A loop phenylalanine sat at the heart of the site on the target, a TIR domain-containing protein from Bacillales, touched by two strands of an 83-residue minibinder. All structures and binding effects described here came from computation, not from measurement.

Target sequence: MKAFIKYSSGDESIVENFQYLLMSSNSGNTKVSKEDVSSKVFSSGKRYTFVGDRTVSTVSAGISYIEFID

Starting binder: DNNLSDDVPIEVIIPVPVRKPDGRFIVYFDPVPVRKRDVPRITRRDIVRQVRRFVRRLGIPESEVVNDEGVLYEFNYRPYQPQ

Here is the predicted structure of the unmutated complex.
Amino acid sequence: MKAFIKYSSGDESIVENFQYLLMSSNSGNTKVSKEDVSSKVFSSGKRYTFVGDRTVSTVSAGISYIEFID
Amino acid sequence: DNNLSDDVPIEVIIPVPVRKPDGRFIVYFDPVPVRKRDVPRITRRDIVRQVRRFVRRLGIPESEVVNDEGVLYEFNYRPYQPQ
């Protein structure tokens, strides 16, 4: 699975071999496995950390969309 | 003294999860300007209506929106920064 992140700036990031997502907020961290991303509620104001062959961390305010590609 | 007036527009960003028939899963982030004073009055129905408007604008069928009728969306907002 790949995680493709399109930023509002028009830039993009790809995380190959995506394993899990960390959702970080002031109240704590939530780990979401690649199997559970489609059932998880996404929100603004959180930091999203995509973990796979590399680690990409970004805030939701700068994201246009995220695509999870098998 | 208040640095943010209740009338100042802020952005509420609404996540819109979409599952395509071919199995692709896409989460769009829809930035919606609102007045700070209106935030406590936003209802689940308001969120559903805004999601429907967003997907119509993009040509995305409503049937492809995941959990659009029973999912509680979280709202976090930031002050709108004029350019």
């Amino acid at each position: 699975m790949k995680a493709f992140i399109k930023y509002s700036s028009g830039d993009e990031s790809i995380v190959e071999n995506f394993q899990y997502l960390l959702m970080s907020s002031n109240s704590g961290n939530t780990k979401v496995s690649k199997e559970d991303v489609s059932s998880k509620v996404f929100s603004s104001g959180k930091r999203y950390t995509f973990v796979g062959d590399r680690t990409v961390s970004t805030v939701s305010a700068g994201i246009s969309y995220i695509e999870f590609i098998d | 003294d208040n640095n943010l007036s209740d009338d100042v527009p802020i952005e509420v960003i609404i996540p819109v999860p979409v599952r395509k028939p071919d199995g692709r899963f896409i989460v769009y982030f829809d930035p919606v300007p609102v007045r700070k004073r209106d935030v406590p009055r936003i209802t689940r129905r308001d969120i559903v209506r805004q999601v429907r408007r967003f997907v119509r604008r993009l040509g995305i069928p409503e049937s492809e929106v995941v959990n659009d009728e029973g999912v509680l969306y979280e709202f976090n907002y930031r002050p709108y920064q004029p350019q």

That phenylalanine was the target's Phe42, and the binder's Pro15, Phe25 and Val27 lay against it. In the binder's second strand, Phe25, Val27 and Phe29 paired backbone to backbone with the target's Phe68, Ile66 and Ser64. The intervening Ile26 and Tyr28 covered the target's Tyr65, and binder Arg24 formed a salt bridge with target Glu67. The binder's first and third strands met the target loop around Ser43 and Ser44.

The first design put lysine in place of Pro15, in the binder's first strand, and predicted affinity was about the same. Proline had rested on the target's Phe42 and Ser43; lysine kept Phe42 and hydrogen bonded to the target's Tyr48. Binder Glu74 gained a hydrogen bond to target Ser60, but contacts with the target's Ser43 and Ser44 were lost, perhaps offsetting the gains. The starting binder remained the current lead.

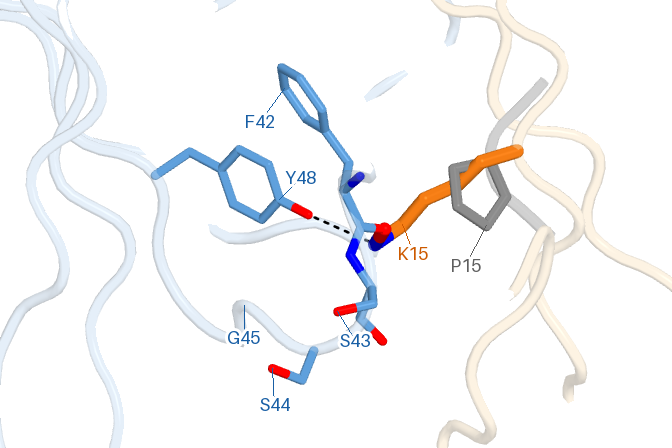
Lysine (orange) in place of Pro15 (gray), with the target's Phe42, Ser43, Ser44, Gly45 and Tyr48 in blue. Dashes in these pictures mark polar contacts in a single prediction; a bond that most other predictions lack is treated as absent in the text.

Serine in place of Tyr77, in a binder loop, left predicted binding essentially unchanged. Tyrosine had only grazed the target's Ser44, and serine made no lasting contact, so the ring seemed to contribute little. The substitution was not kept.

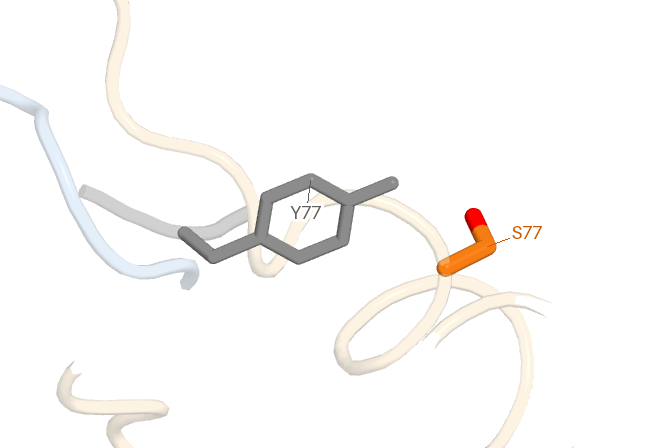
Serine in place of Tyr77, with the old binder overlaid on the new pose and no target residue near enough to draw.

With glutamate in place of Leu72, in the binder's third strand, predicted affinity was higher. Leucine had merely brushed the target's Val41, whereas glutamate lay against Val41 and Ser43 and hydrogen bonded to the latter. A carboxylate able to accept a hydrogen bond plausibly suited this serine-rich loop better than a hydrocarbon. Among other shifts, binder Asp30 gained a hydrogen bond to target Ser64. This design became the current lead.

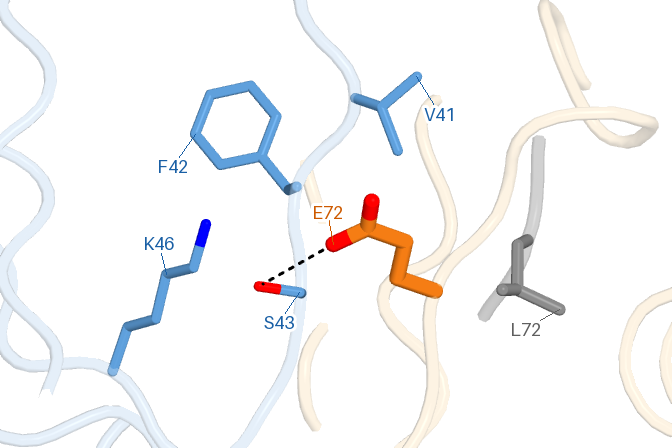
Glutamate in place of Leu72 near the target's Val41, Phe42, Ser43 and Lys46, with the old binder overlaid on the new pose.

Asparagine in place of Phe29, in the binder's second strand, was predicted to weaken binding greatly. The ring had nestled among the target's Phe42, Tyr48, Ser60, Ile63 and Ile66, and without it the binder could not be placed reliably. A small polar amide probably could not fill this largely hydrophobic pocket. Phe29 stayed.

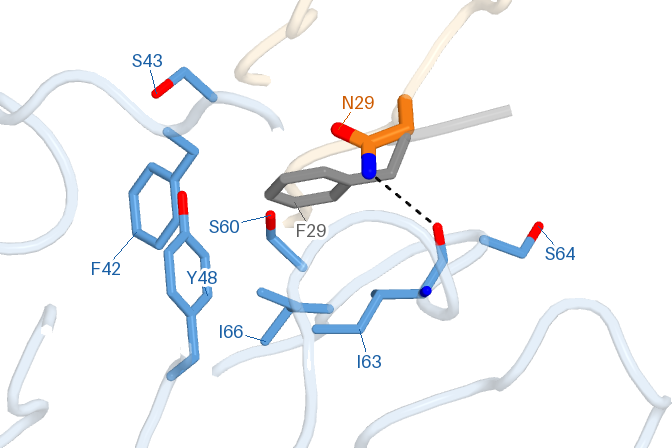
Asparagine in place of Phe29, amid target residues including Phe42, Tyr48, Ser60, Ile63 and Ile66.

Serine in place of Asp30, the next binder residue, made little difference to predicted affinity. Aspartate had touched the target's Ser64 and hydrogen bonded to it, while serine held no stable contact. Those bonds apparently added little, as often happens where water can supply the same partners. The current lead was unchanged.

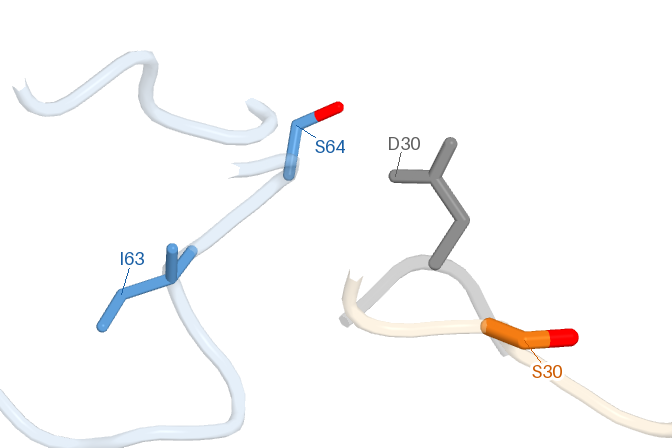
Serine in place of Asp30, beside the target's Ile63 and Ser64.

The next design combined tyrosine in place of Phe25 with histidine in place of Asp30, and predicted affinity held level. On the binder's second strand, tyrosine kept the contacts with the target's Val37, Ser38 and Phe68 but lost Phe42. Histidine gave up the bonds to target Ser64, and binder Glu72 lost some packing. The pair seemed tolerated, perhaps because an aromatic ring and its backbone pairing survived, but neither substitution was carried forward.

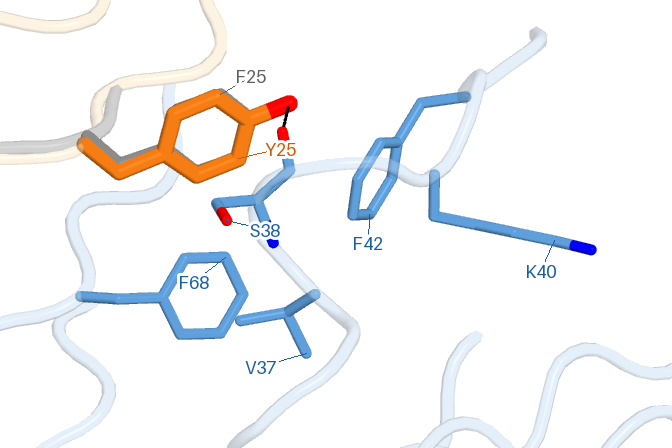
Tyrosine in place of Phe25, with the target's Val37, Ser38, Lys40, Phe42 and Phe68.

Arginine in place of Gln81 was predicted neither to strengthen nor to weaken binding. In this loop near the binder's C terminus, neither residue engaged the target consistently, so the added charge had no evident partner. Gln81 was retained.

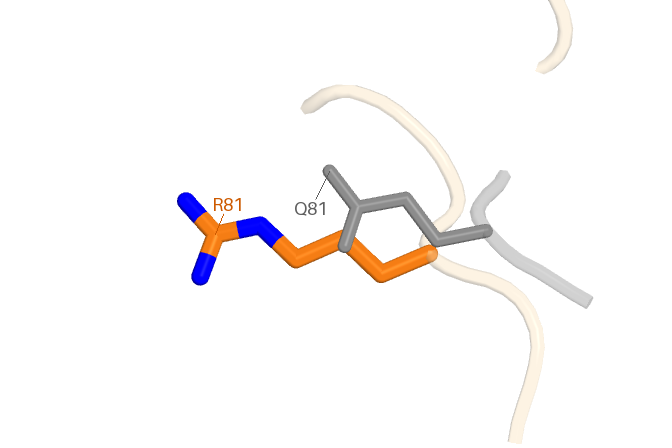
Arginine in place of Gln81, with no target residue close enough to show.

Predicted affinity was also similar with threonine in place of Asp30. Like serine and histidine, threonine let go of the target's Ser64, further suggesting that the interface did not depend on this binder side chain. The current lead stood.

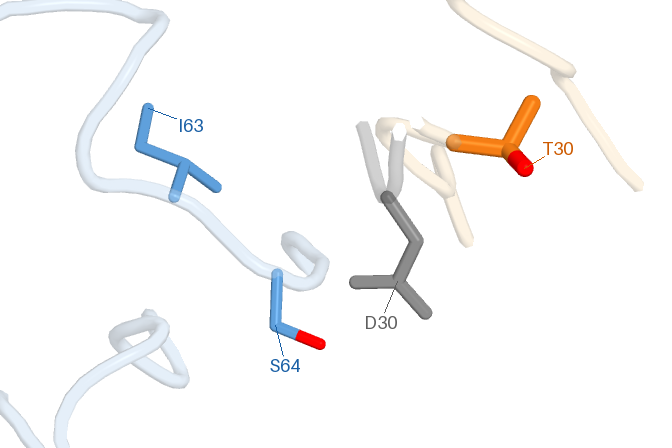
Threonine in place of Asp30, next to the target's Ile63 and Ser64.

Isoleucine in place of Asp68, in a binder loop, was predicted to strengthen binding. Neither residue made a persistent target contact, and binder Glu74 lost a backbone hydrogen bond to target Ser44, so the contacts did not explain the gain. Trading a charge for a branched hydrocarbon may have affected the binder's own fold. This became the current lead, carrying Ile68 and Glu72.

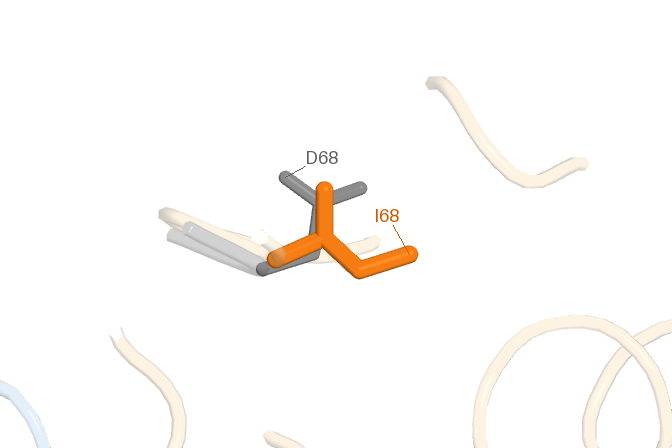
Isoleucine in place of Asp68, with no target residue within drawing range.

With valine in place of Phe75, in the binder's third strand, predicted affinity was much lower. Neither side chain had a steady hold on the target, leaving the drop unexplained by interface contacts. The ring may have supported the binder's internal packing in this particular sequence. The design was set aside.

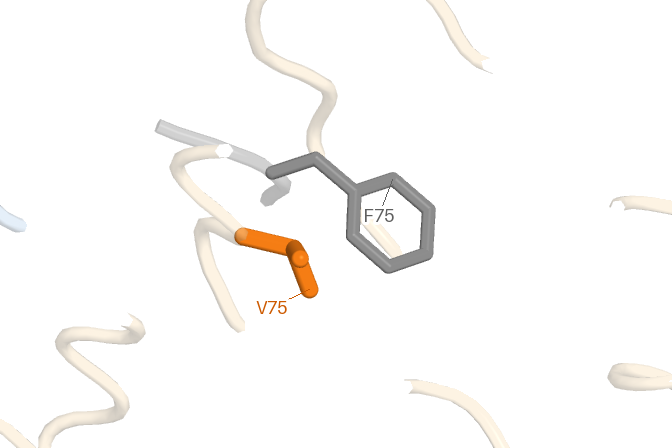
Valine in place of Phe75, with the old binder overlaid on the new pose and no target residue near enough to draw.

Arginine in place of Glu72 lowered predicted affinity. Glutamate had lain against the target's Ser43, and arginine settled on Val41 instead. New hydrogen bonds from binder Arg19 and Glu74 to target Ser38 and Ser43 did not make up the difference. Reversing the charge may have been unfavorable near the target's Lys46, although no salt bridge from position 72 was seen. Glu72 stayed.

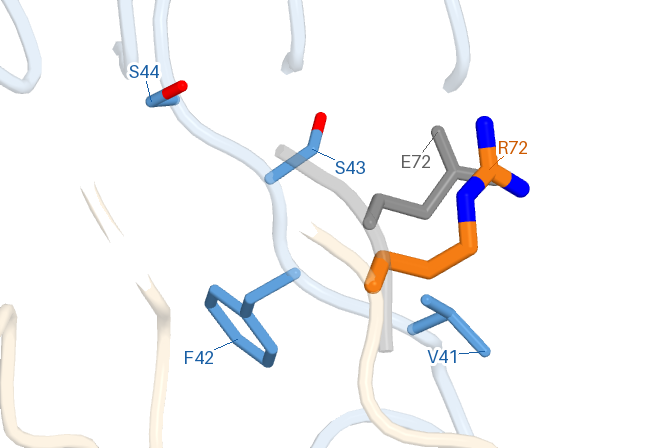
Arginine in place of Glu72, along the target's Val41, Phe42, Ser43 and Ser44.

Arginine in place of Val27, in the middle of the binder's second strand, was predicted to weaken binding severely. Valine had pressed against the target's Phe42 while its backbone paired with Ile66. The arginine design yielded no dependable bound arrangement, probably because a long, charged side chain fitted poorly in this nonpolar space. Val27 was kept.

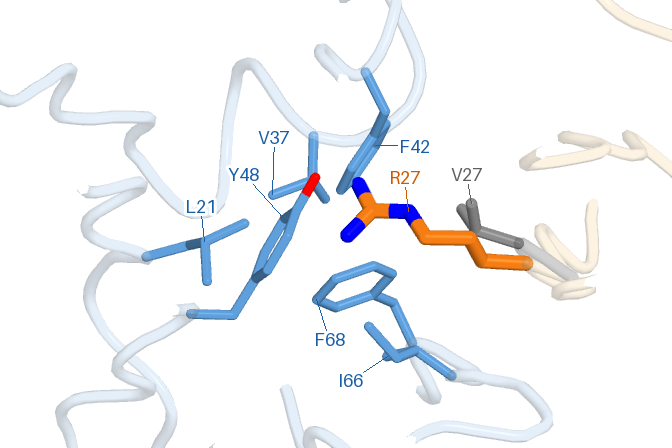
Arginine in place of Val27, overlaid on the earlier design's pose, with the target's Leu21, Val37, Phe42, Tyr48, Ile66 and Phe68.

A design with valine in place of Ile13 and glutamine in place of Glu72 had lower predicted affinity. In the binder's first strand, isoleucine had only skimmed the target's Ser44, Ser60 and Ala61, whereas valine touched Ser44 and made a backbone hydrogen bond to it. Glutamine exchanged target Ser43 for Val41, as arginine had, and binder Arg19 lost its bond to the backbone of target Ser38. Losing the carboxylate was a plausible cause, but the two substitutions could not be separated, and both were dropped.

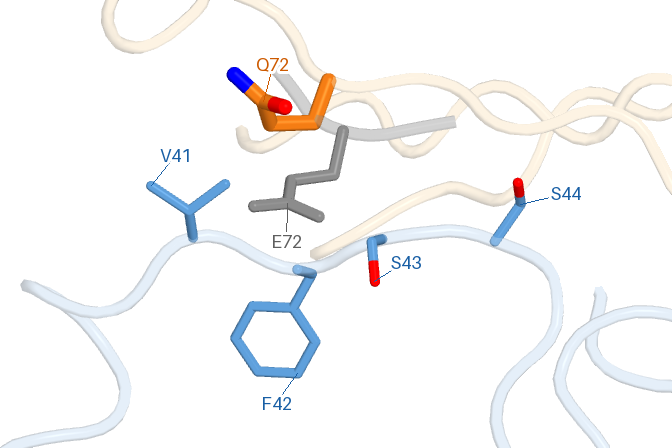
Glutamine in place of Glu72, along the target's Val41, Phe42, Ser43 and Ser44.

Lysine in place of Pro15 was tried again, now alongside Ile68 and Glu72, and predicted affinity was higher. Proline had rested on the target's Phe42 and Ser44; lysine hydrogen bonded to the target's Tyr48 and the backbone of Gly45. Its long arm carried a hydrogen bond donor, which proline lacked. Binder Glu74 again gained a bond to target Ser60, this time with no losses elsewhere, which may explain the different outcome. The design became the current lead.

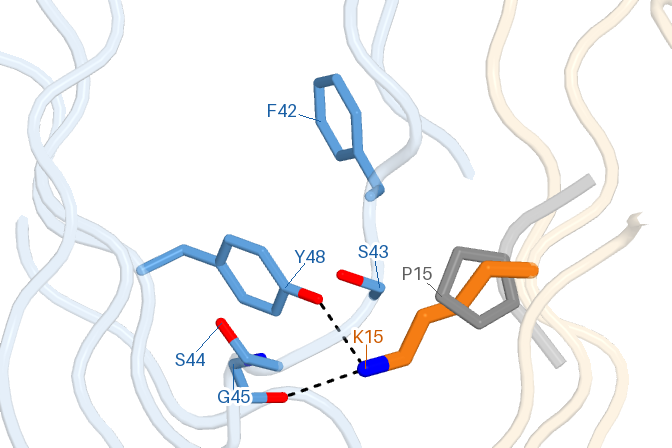
Lysine in place of Pro15, with the target's Phe42, Ser43, Ser44, Gly45 and Tyr48.

Isoleucine in place of Val16, together with valine in place of Phe75, was predicted to strengthen binding. Position 16, in the binder's first strand, had no lasting target contact before or after, and position 75 lost a backbone hydrogen bond to target Lys46, so the contacts offered no explanation. The larger isoleucine might have compensated within the binder for the smaller valine. However, Lys15 had also arrived since Val75 was tried alone, and Ile16 was never tested separately. Both substitutions entered the current lead.

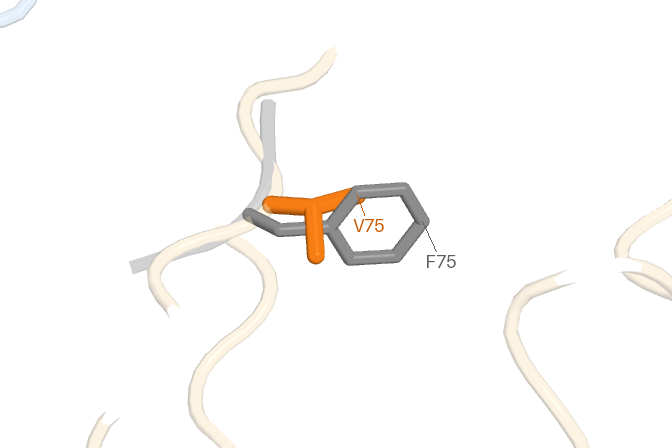
Valine in place of Phe75, with no target residue close enough to show.

Valine in place of Tyr28, in the binder's second strand, gave lower predicted affinity. Tyrosine had lain against the target's Tyr65, while valine made only glancing contact with Ser64 and Tyr65. Valine generally suits strands, but it probably lacked the reach to cover the target's ring. Tyr28 remained.

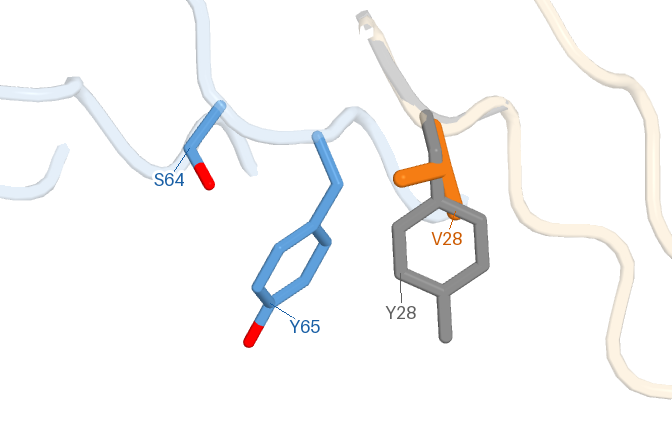
Valine in place of Tyr28, opposite the target's Ser64 and Tyr65.

Isoleucine in place of Tyr28 was likewise predicted to weaken binding. It scarcely reached the target's Ser64 and Tyr65, and binder Lys15 lost contact with target Phe42. A little more aliphatic bulk apparently could not replace a broad aromatic face, and the current lead was retained.

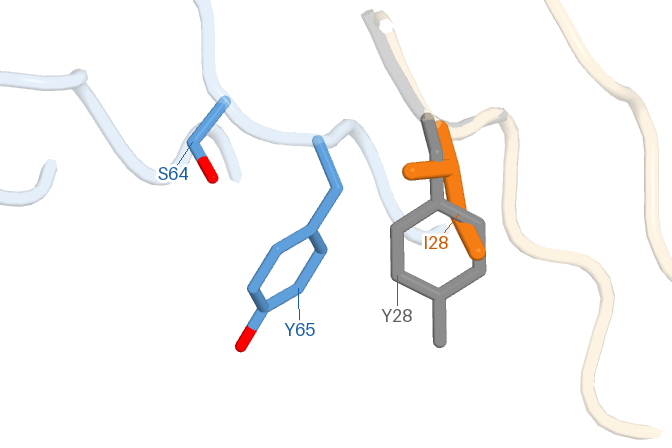
Isoleucine in place of Tyr28, opposite the target's Ser64 and Tyr65.

With alanine in place of Tyr28, predicted affinity was again lower. Alanine only brushed the target's Ser64 and Tyr65, and a new contact between binder Asn67 and target Val41 did not compensate. All three replacements had surrendered the packing against Tyr65, making that the likeliest shared cause. The substitution was not kept.

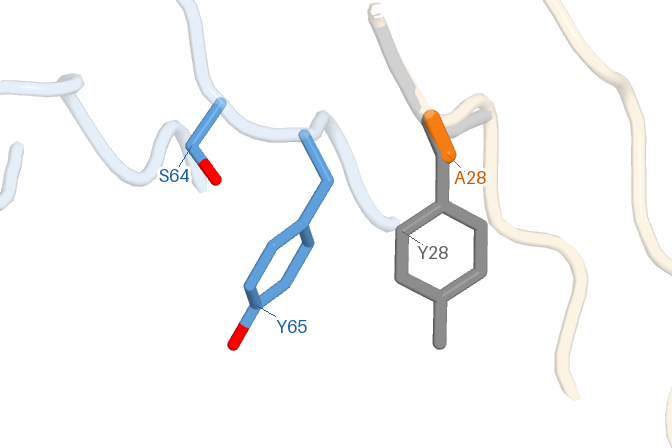
Alanine in place of Tyr28, opposite the target's Ser64 and Tyr65.

The best design overall carried Lys15, Ile16, Ile68, Glu72 and Val75. Its predicted affinity was much higher than that of the starting binder, and its interface was modelled with confidence.

Final binder: DNNLSDDVPIEVIIKIPVRKPDGRFIVYFDPVPVRKRDVPRITRRDIVRQVRRFVRRLGIPESEVVNIEGVEYEVNYRPYQPQ

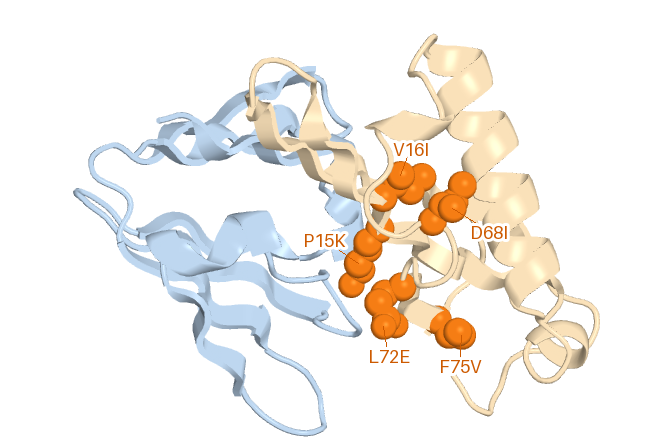
The whole final complex, with the target in pale blue, the binder in pale orange and the side chains that differ from the start as orange spheres.

Taken together, the predictions favored a binder strand paired with the target's strand from Ser64 to Phe68. On the binder, that meant a large hydrophobic ring at position 29 for the pocket lined by target Tyr48, Ile63 and Ile66, a compact nonpolar residue at 27 against target Phe42, and an aromatic residue at 28 against target Tyr65. Binder position 25 appeared to accept phenylalanine or tyrosine. The binder's Ile26 and the salt bridge from its Arg24 persisted but were never varied.

Around the target's loop, the predictions favored polar binder side chains: glutamate at 72 beside target Ser43 and, in the later background, lysine at 15 reaching target Tyr48 and the loop backbone. Binder positions 30, 77 and 81 were indifferent to the substitutions tried, while Ile68 and the pairing of Ile16 with Val75 helped without steady target contact. The changes to avoid were polar or charged residues at 27 and 29, smaller aliphatic residues at 28, a positive charge at 72, and valine at 75 without the accompanying first-strand substitutions.